# Reading the interface between a minibinder and FlgN

The target is FlgN from Gammaproteobacteria, a chaperone involved in assembling the bacterial flagellum. The binding site lies mostly on its helices, where leucines and isoleucines sit among polar and charged side chains.

Target sequence: MSDQHILELLLADIETAQQLLILLEQEFSALSERDLDALQVLLVKKQPALRTLEQHTAERGQLLLQSNTTADLQGLQQLAARSPLESQLLDSSAQLNSLIEQCQAANLRNGRLIRSNQTSVSSMLNIIRGTDTPSLYDKTGSAASTNKQRPFSQA

The starting design is a 68-residue minibinder: HNEMSKEEREFYKSLGYGPGIYLVLELLQEKGIMDEEEVEEIIKKMDKATGEELESMFKELLKRLKNN

Structure prediction before any mutation:
């Protein structure tokens, strides 16, 4: 039911995040070569992957709320503890969070290839580091992610 | 349709338009096609843009760069 649907969304998102990571690695090569046509193609390909991850994150949150728990990792753990799918739910969630962390690290690495975004008197370092590393879950339950580090303890 | 939190939308936008668009803006400014004021305006628009709007903006910026 809800536990099975949450698992299906997690498994689908693992595949989507793996695809996104590949696109981010290809983006590294395109940035290094200043291959603008490749960058345009990669931007187009990243958008559906990101939209899918956004939509599924919201759907999992809704399913957690409908199951009388919080829409965060703690809520998933509570639902999993009363489900025959417990290990699959927890392992899939951990795998997805690890993949999102890898995507965030790859995006940060790609940002370091950009010498400048000279759009203001802001420091060049802040522009290069403009890639953020927020969490998979929104702020309703665990909102440390929008600041910088991945929210392993909260995801 | 699902409405995400503002923080979650900012997260996915950060991954979506990442360094590729900033590189094109840097090149447009380097070539003198765009001044600092226009680049700042575009960055402000990017912060509010949907993924579809970012895709359209990138295509338009790239077209300006290739036509000059």
């Amino acid at each position: 039911m809800s536990d099975q649907h949450i698992l299906e969304l997690l498994l689908a998102d693992i595949e989507t995040a793996q695809q996104l990571l590949i696109l981010l690695e290809q983006e590294f090569s395109a940035l290094s070569e200043r291959d603008l046509d490749a960058l345009q193609v990669l931007l187009v390909k990243k958008q559906p992957a990101l939209r899918t991850l956004e939509q599924h994150t919201a759907e999992r949150g809704q399913l957690l709320l409908q199951s009388n728990t919080t829409a965060d990792l703690q809520g998933l753990q509570q639902l999993a503890a009363r489900s025959p799918l417990e290990s699959q739910l927890l392992d899939s969630s951990a795998q997805l969070n690890s993949l999102i962390e890898q995507c965030q690290a790859a995006n940060l690495r790609n940002g370091r290839l950009i010498r400048s975004n000279q759009t203001s008197v802001s420091s060049m370092l802040n522009i290069i580091r403009g890639t953020d590393t927020p969490s998979l879950y929104d702020k309703t339950g665990s909102a440390a992610s929008t600041n910088k580090q991945r929210p392993f303890s909260q995801a | 349709h699902n409405e995400m939190s503002k923080e979650e939308r900012e997260f996915y936008k950060s991954l979506g338009y990442g360094p590729g668009i900033y590189l094109v803006l840097e090149l447009l400014q380097e070539k003198g096609i765009m001044d600092e004021e226009e680049v700042e305006e575009i960055i402000k628009k990017m912060d509010k843009a949907t993924g579809e709007e970012l895709e359209s903006m990138f295509k338009e910026l790239l077209k300006r760069l290739k036509n000059n």

All structures and outcomes here are computed predictions, not experimental measurements. Each design mutates the incumbent, meaning the best binder so far, and its mutations carry forward only if it improves on that incumbent.

## 1. L23V

Versus the incumbent, the L23V variant is probably the weaker binder. In the binder's first helix, L23 rests against the target's L31, R34 and I114. Valine is shorter and less comfortable in a helix, so it may fail to span that patch. The variant has no reliable predicted placement, which leaves this explanation unchecked. Leucine stays.

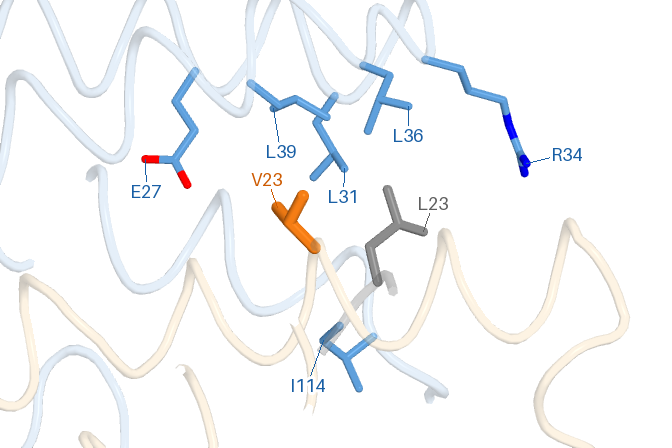
L23V near the target's L31, R34 and I114, with the old side chain in gray, the new one in orange and target residues in blue. In every panel, a dashed line is a polar contact in that particular model; the description keeps to bonds found in a majority of the models.

## 2. L54E

Our model suggests that L54E has little effect on recognition of the target. In the binder's third helix, L54 only grazes the target's L43, and glutamate finds no lasting partner. The binder repositions, gaining salt bridges from its E26 and E30 to the target's R34 while losing contacts with the target's L43, V44 and I114. These changes may cancel out.

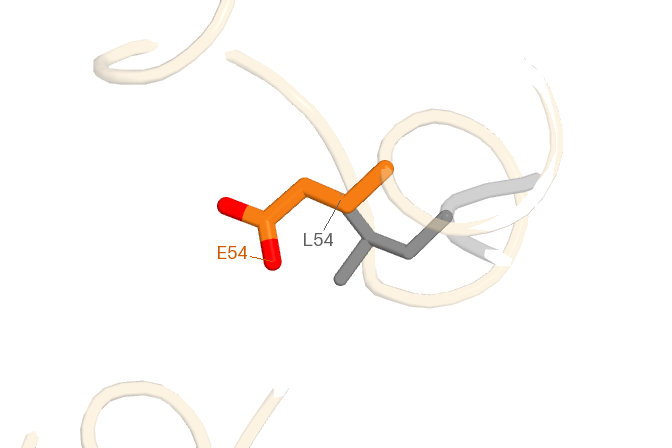
L54E, with no target residue close enough to be drawn.

## 3. E26D and E55F

Given E26D and E55F, the variant is expected to surpass the incumbent in binding the target. In the first helix, the shorter D26 keeps glutamate's contact with the target's S116 and adds a hydrogen bond to it. In the third, E55 touched only the target's V44, whereas F55 covers L43, V44 and Q47.

An aromatic ring plausibly suits that largely nonpolar surface better than a carboxylate, but this design alone cannot divide the credit. Both mutations carry forward.

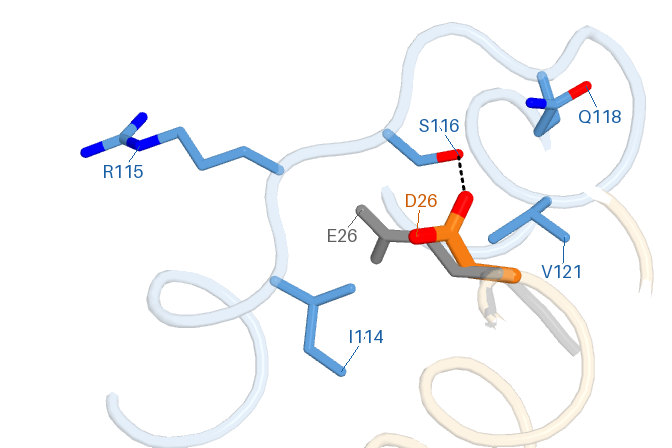
E26D near the target's R115, S116 and Q118.

## 4. G16L

Next is G16L, which is predicted to bind about as strongly as the incumbent. The backbone of the binder's G16, in the first helix, hydrogen-bonds to the target's K46. Leucine preserves that bond and adds contacts with the target's L43, Q47 and L50. The contacts do not explain why this extra coverage brings no gain, and glycine stays.

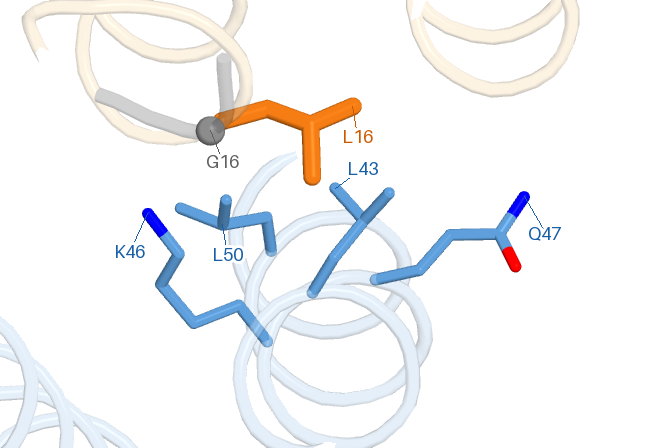
G16L beside the target's L43, K46, Q47 and L50.

## 5. G20P

The G20P substitution enhances predicted affinity for the target. Glycine at this first-helix position only brushes the target's E27 and L31. Proline nestles against the target's E27 and L43, and the binder's Y17 gains a hydrogen bond to the target's Q47. The compact ring may fill a small gap while stiffening the backbone. This design becomes the incumbent.

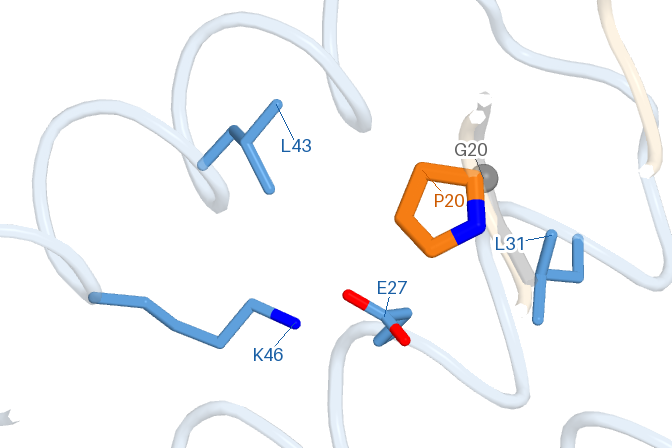
G20P among the target's E27, L31, L43 and K46.

## 6. F55E

Versus the incumbent, the F55E variant is probably a far weaker binder. The phenylalanine lay across the target's L43, V44 and Q47, and the restored glutamate holds no consistent contact. New salt bridges from the binder's D26 and E30 to the target's R34 do not compensate. Because this reverses only one mutation from design 3, it supports a real contribution from F55, likely through burial of nonpolar surface.

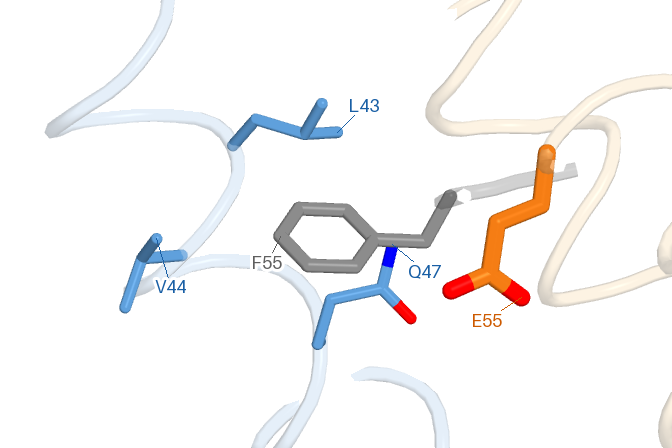
F55E next to the target's L43, V44 and Q47.

## 7. P19S

Our model suggests that P19S hinders recognition of the target. In the first helix, P19 sits against the target's N107, N110 and G111. Serine touches the target's L31 and N110 and hydrogen-bonds to the G111 backbone, but gives up N107. The binder's S14 also loses its backbone hydrogen bond to N107. Weaker engagement of that asparagine may outweigh the new bond, so proline is retained.

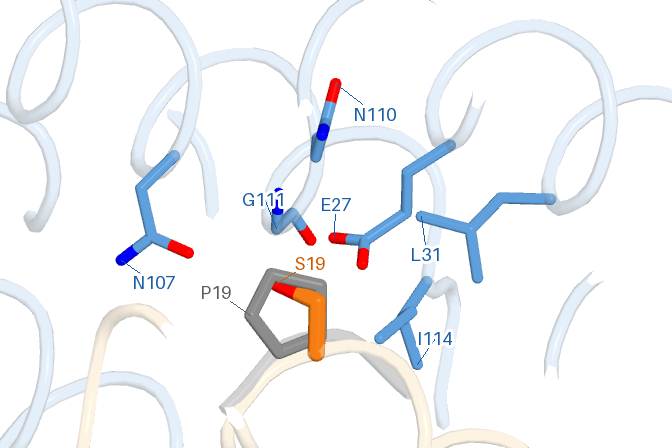
P19S near the target's L31, N107, N110 and G111.

## 8. K66Q

Given K66Q, the variant is expected to roughly equal the incumbent in binding the target. Near the end of the binder's third helix, K66 forms a salt bridge with the target's D37, which neutral glutamine merely skims. Ion pairs at an interface's edge compete with water and often add little, which may be the case here.

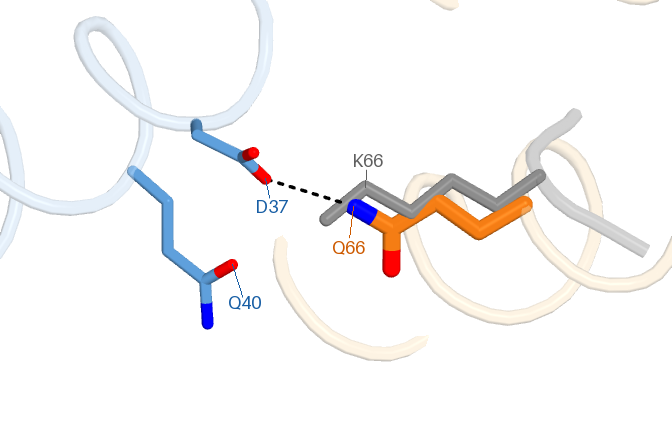
K66Q beside the target's D37 and Q40.

## 9. P20L

With P20L, the binder is predicted to bind much more weakly than the incumbent. Proline fits against the target's E27 and L43, but the leucine variant yields no trustworthy arrangement of the complex. Since glycine was workable here, the likelier problem is leucine's bulk rather than the loss of proline's rigidity alone.

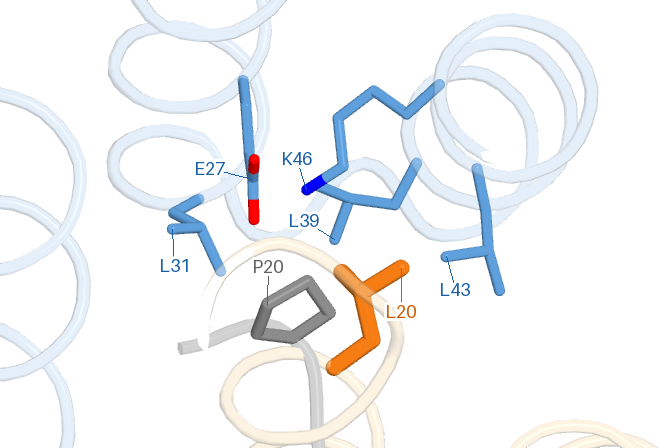
P20L among the target's E27, L31, L39, L43 and K46.

## 10. P20H

The P20H substitution sharply reduces predicted affinity for the target. Histidine could in principle hydrogen-bond to the target's E27, which proline touches, but the binder's position on the target becomes uncertain. A polar ring fares as poorly as leucine, pointing toward a shortage of space.

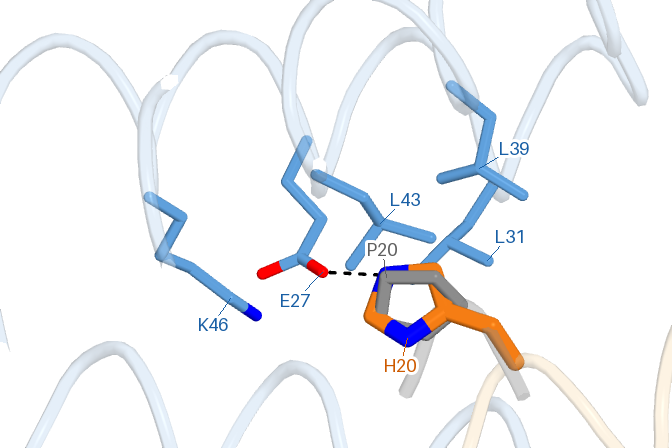
P20H near the target's E27, L43 and K46.

## 11. E36F

Versus the incumbent, the E36F variant is probably an equally good binder. In the binder's second helix, E36 only just reaches the target's T119 and S120. Phenylalanine meets the target's M124 instead, and the binder's L27 picks up the target's R34. Aromatic rings pair well with methionine, but this contact may be too peripheral to matter.

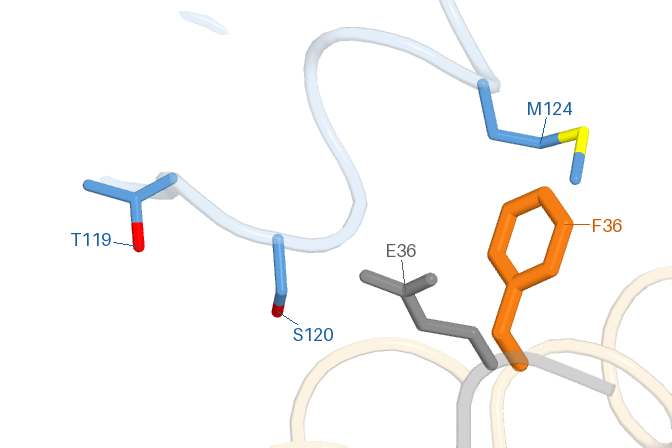
E36F near the target's T119, S120 and M124.

## 12. L25F

Our model suggests that L25F leaves recognition of the target about the same. In the first helix, L25 leans on the target's M124, a contact the larger ring does not maintain. The binder's D26 also loses its hydrogen bond to the target's S116, while the binder's L27 and E30 engage the target's R34. Either the trade is even or the lost contacts contribute little.

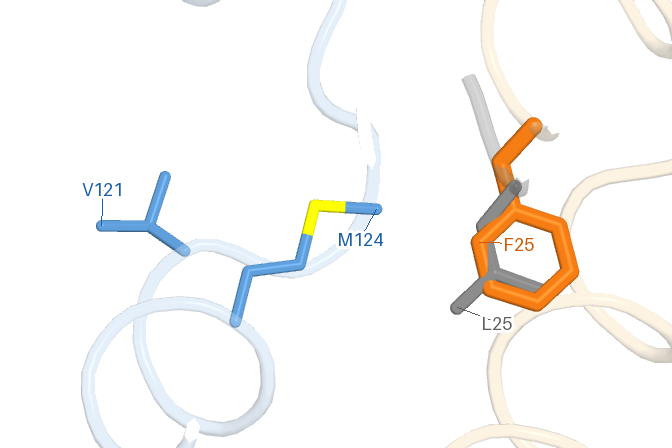
L25F beside the target's V121 and M124.

## 13. Y22D

Given Y22D, the variant is expected to match the incumbent in binding the target. The first-helix tyrosine lies against the target's M124, L125 and I128, whereas aspartate makes only glancing contact with its I114 and S135. The binder resettles, with its L27 and E30 again reaching the target's R34. Giving up an aromatic ring so cheaply suggests that the hydrophobic stretch around the target's M124 is not an essential anchor.

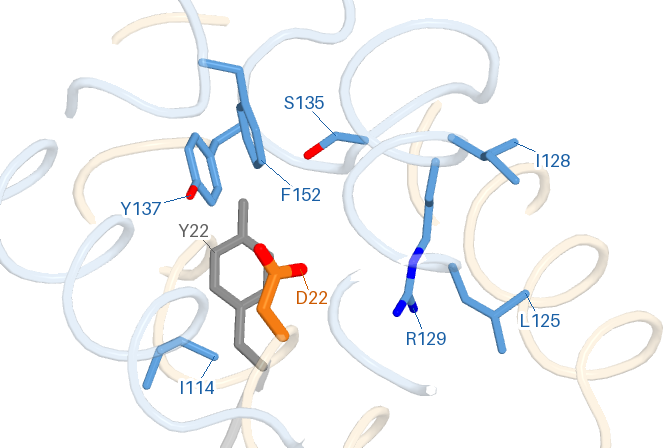
Y22D near the target's I114, L125, I128 and S135.

## 14. P20Y

Next is P20Y, which is predicted to bind far more weakly than the incumbent. Tyrosine is much larger than the proline tucked against the target's E27 and L43, and no dependable binding geometry emerges. Aliphatic, polar and aromatic replacements now give the same result, so crowding is the simplest inference.

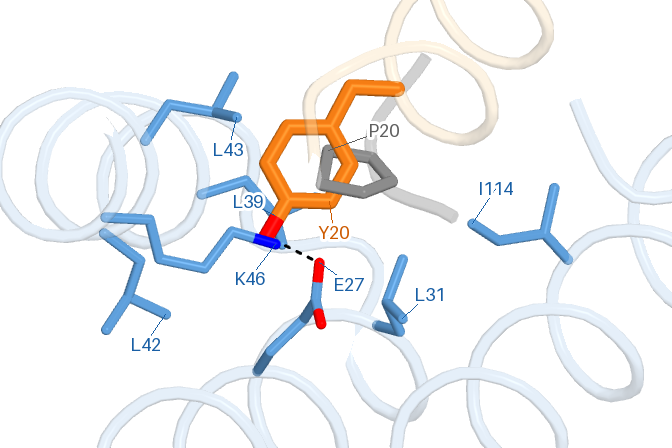
P20Y among the target's E27, L31, L39, L42 and L43.

## 15. Q29F and E36D

Together, Q29F and E36D greatly reduce predicted affinity for the target. In the first helix, position 29 trades the target's Q118 for its M124 and I128. In the second, D36 touches the target's I128, a poor partner for a carboxylate, where E36 skirted T119 and S120.

The binder moves, and its M4, L15 and G16 lose their respective contacts with the target's E54, C103 and K46. New contacts may come at the expense of the established grip, but neither mutation can be blamed individually.

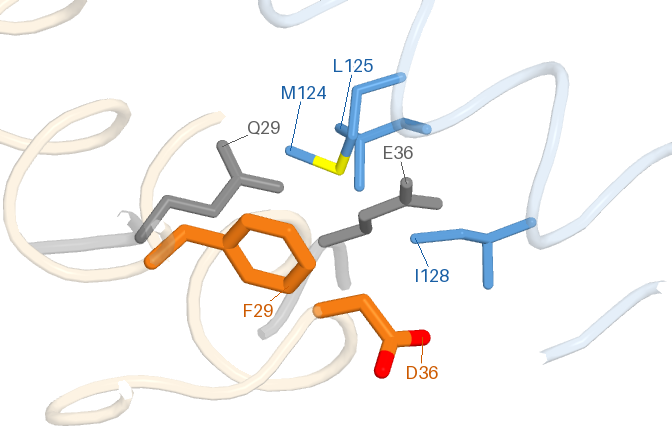
Q29F and E36D near the target's M124, L125 and I128, with the old binder laid onto the new pose.

## 16. F11M

Versus the incumbent, the F11M variant is probably the stronger binder. Both side chains contact the target's I100 and Q104 from the binder's first helix, so the visible differences lie elsewhere. The binder's E3 gains the target's G61 and Q62, and the binder's L15 exchanges the target's L50 for Q104. Flexible methionine may let this end seat better than a rigid ring does. F11M carries forward.

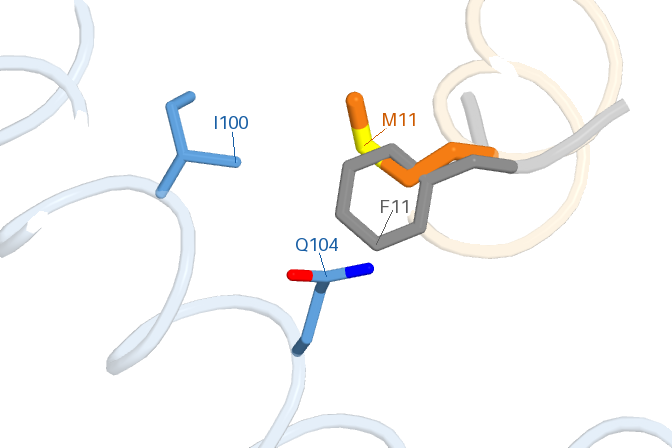
F11M against the target's I100 and Q104.

## 17. L65M

Our model suggests that L65M makes little difference to recognition of the target. Late in the binder's third helix, leucine and methionine both touch the target's L36. They are similar in size and both nonpolar, consistent with an even swap. Leucine stays.

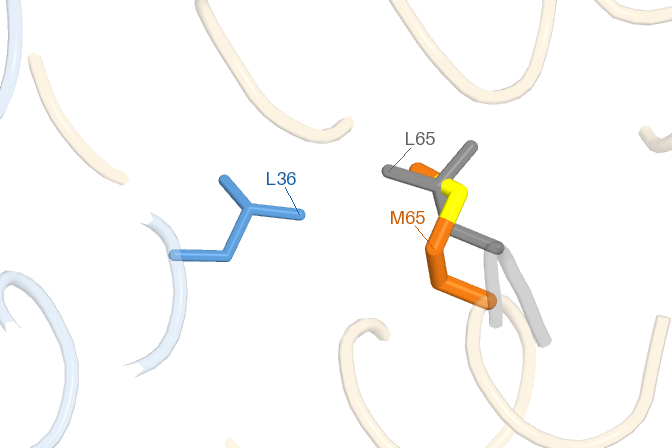
L65M beside the target's L36.

## 18. P19N

Given P19N, the variant is expected to outperform the incumbent in binding the target. Proline contacted the target's N107, N110, G111 and I128. Asparagine hydrogen-bonds to both the side chain and the backbone of N107, while touching N110 and I114. The binder adjusts, bringing its Y17 onto the target's L50 and moving its Y22 from the target's M124 and L125 to I114.

Serine also offered a hydrogen bond here, so polarity alone seems insufficient. The amide probably has the reach and geometry to engage N107. This design becomes the incumbent.

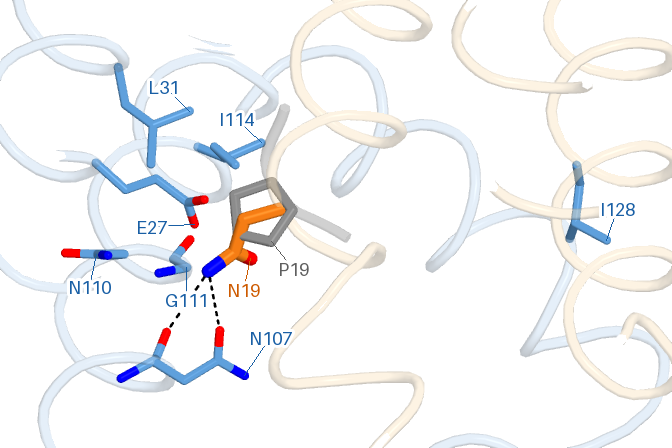
P19N near the target's N107, N110, G111 and I114.

## 19. G16L and L65F

With G16L and L65F, the binder is predicted to bind far more weakly than the incumbent. L16 again keeps the backbone bond to the target's K46 and adds its L43, Q47 and L50. F65 presses on the target's L36, which L65 now only grazes. The binder is displaced, with its L15 losing the target's Q104 and its Y17 losing the target's L50.

Added bulk may disturb the fit. G16L was neutral in an earlier background and L65F is untested alone, so the cause remains unresolved. Neither is kept.

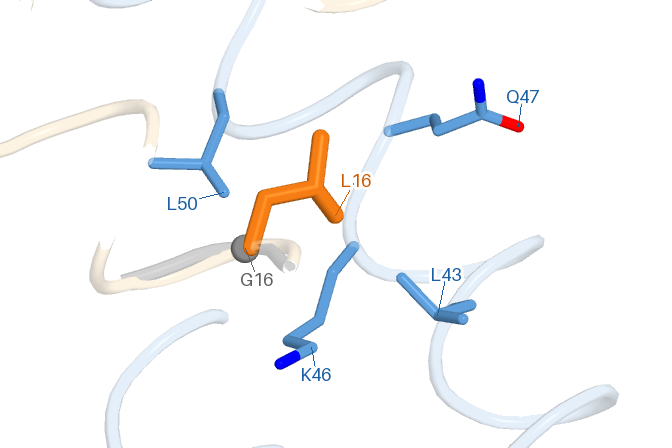
G16L near the target's L43, K46, Q47 and L50.

## What this target wants from a binder

The best design is number 18, carrying F11M, P19N, G20P, E26D and E55F. It is predicted to bind far better than the start, with a confidently modelled interface.

Final sequence: HNEMSKEEREMYKSLGYGNPIYLVLDLLQEKGIMDEEEVEEIIKKMDKATGEELFSMFKELLKRLKNN

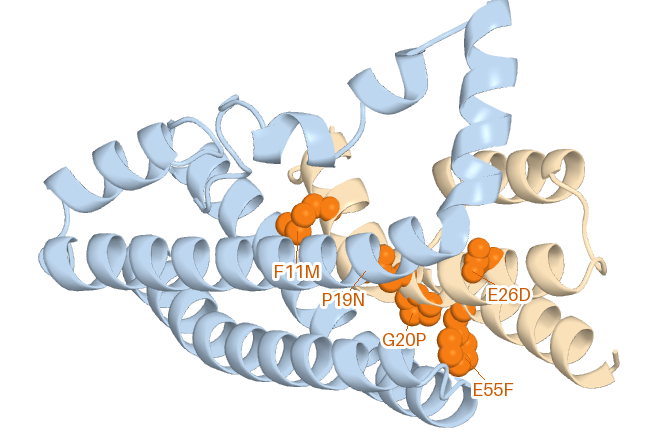
The final complex, with the target in pale blue, the binder in pale orange and side chains that differ from the start as orange spheres.

Along the binder's first helix, the predictions favor close fit over size. They prefer methionine to phenylalanine at 11, against the target's I100 and Q104, and an asparagine at 19 that hydrogen-bonds to the target's N107. Position 20 suits a compact proline beside the target's E27, and 23 suits leucine across the target's L31, R34 and I114.

On the third helix, the predictions favor phenylalanine at 55, covering the target's L43, V44 and Q47. The binder's F58 and L62 extend this nonpolar face toward the target's L39 and L36, and its Y12 hydrogen-bonds to the target's T57, though none of these is tested by mutation.

The models argue against bulky residues at 20, glutamate at 55, serine at 19 and valine at 23, as well as the pairs Q29F with E36D and G16L with L65F. Neither the salt bridge to the target's D37 nor contact with its M124 appears essential, and adding contacts does not by itself improve predicted binding.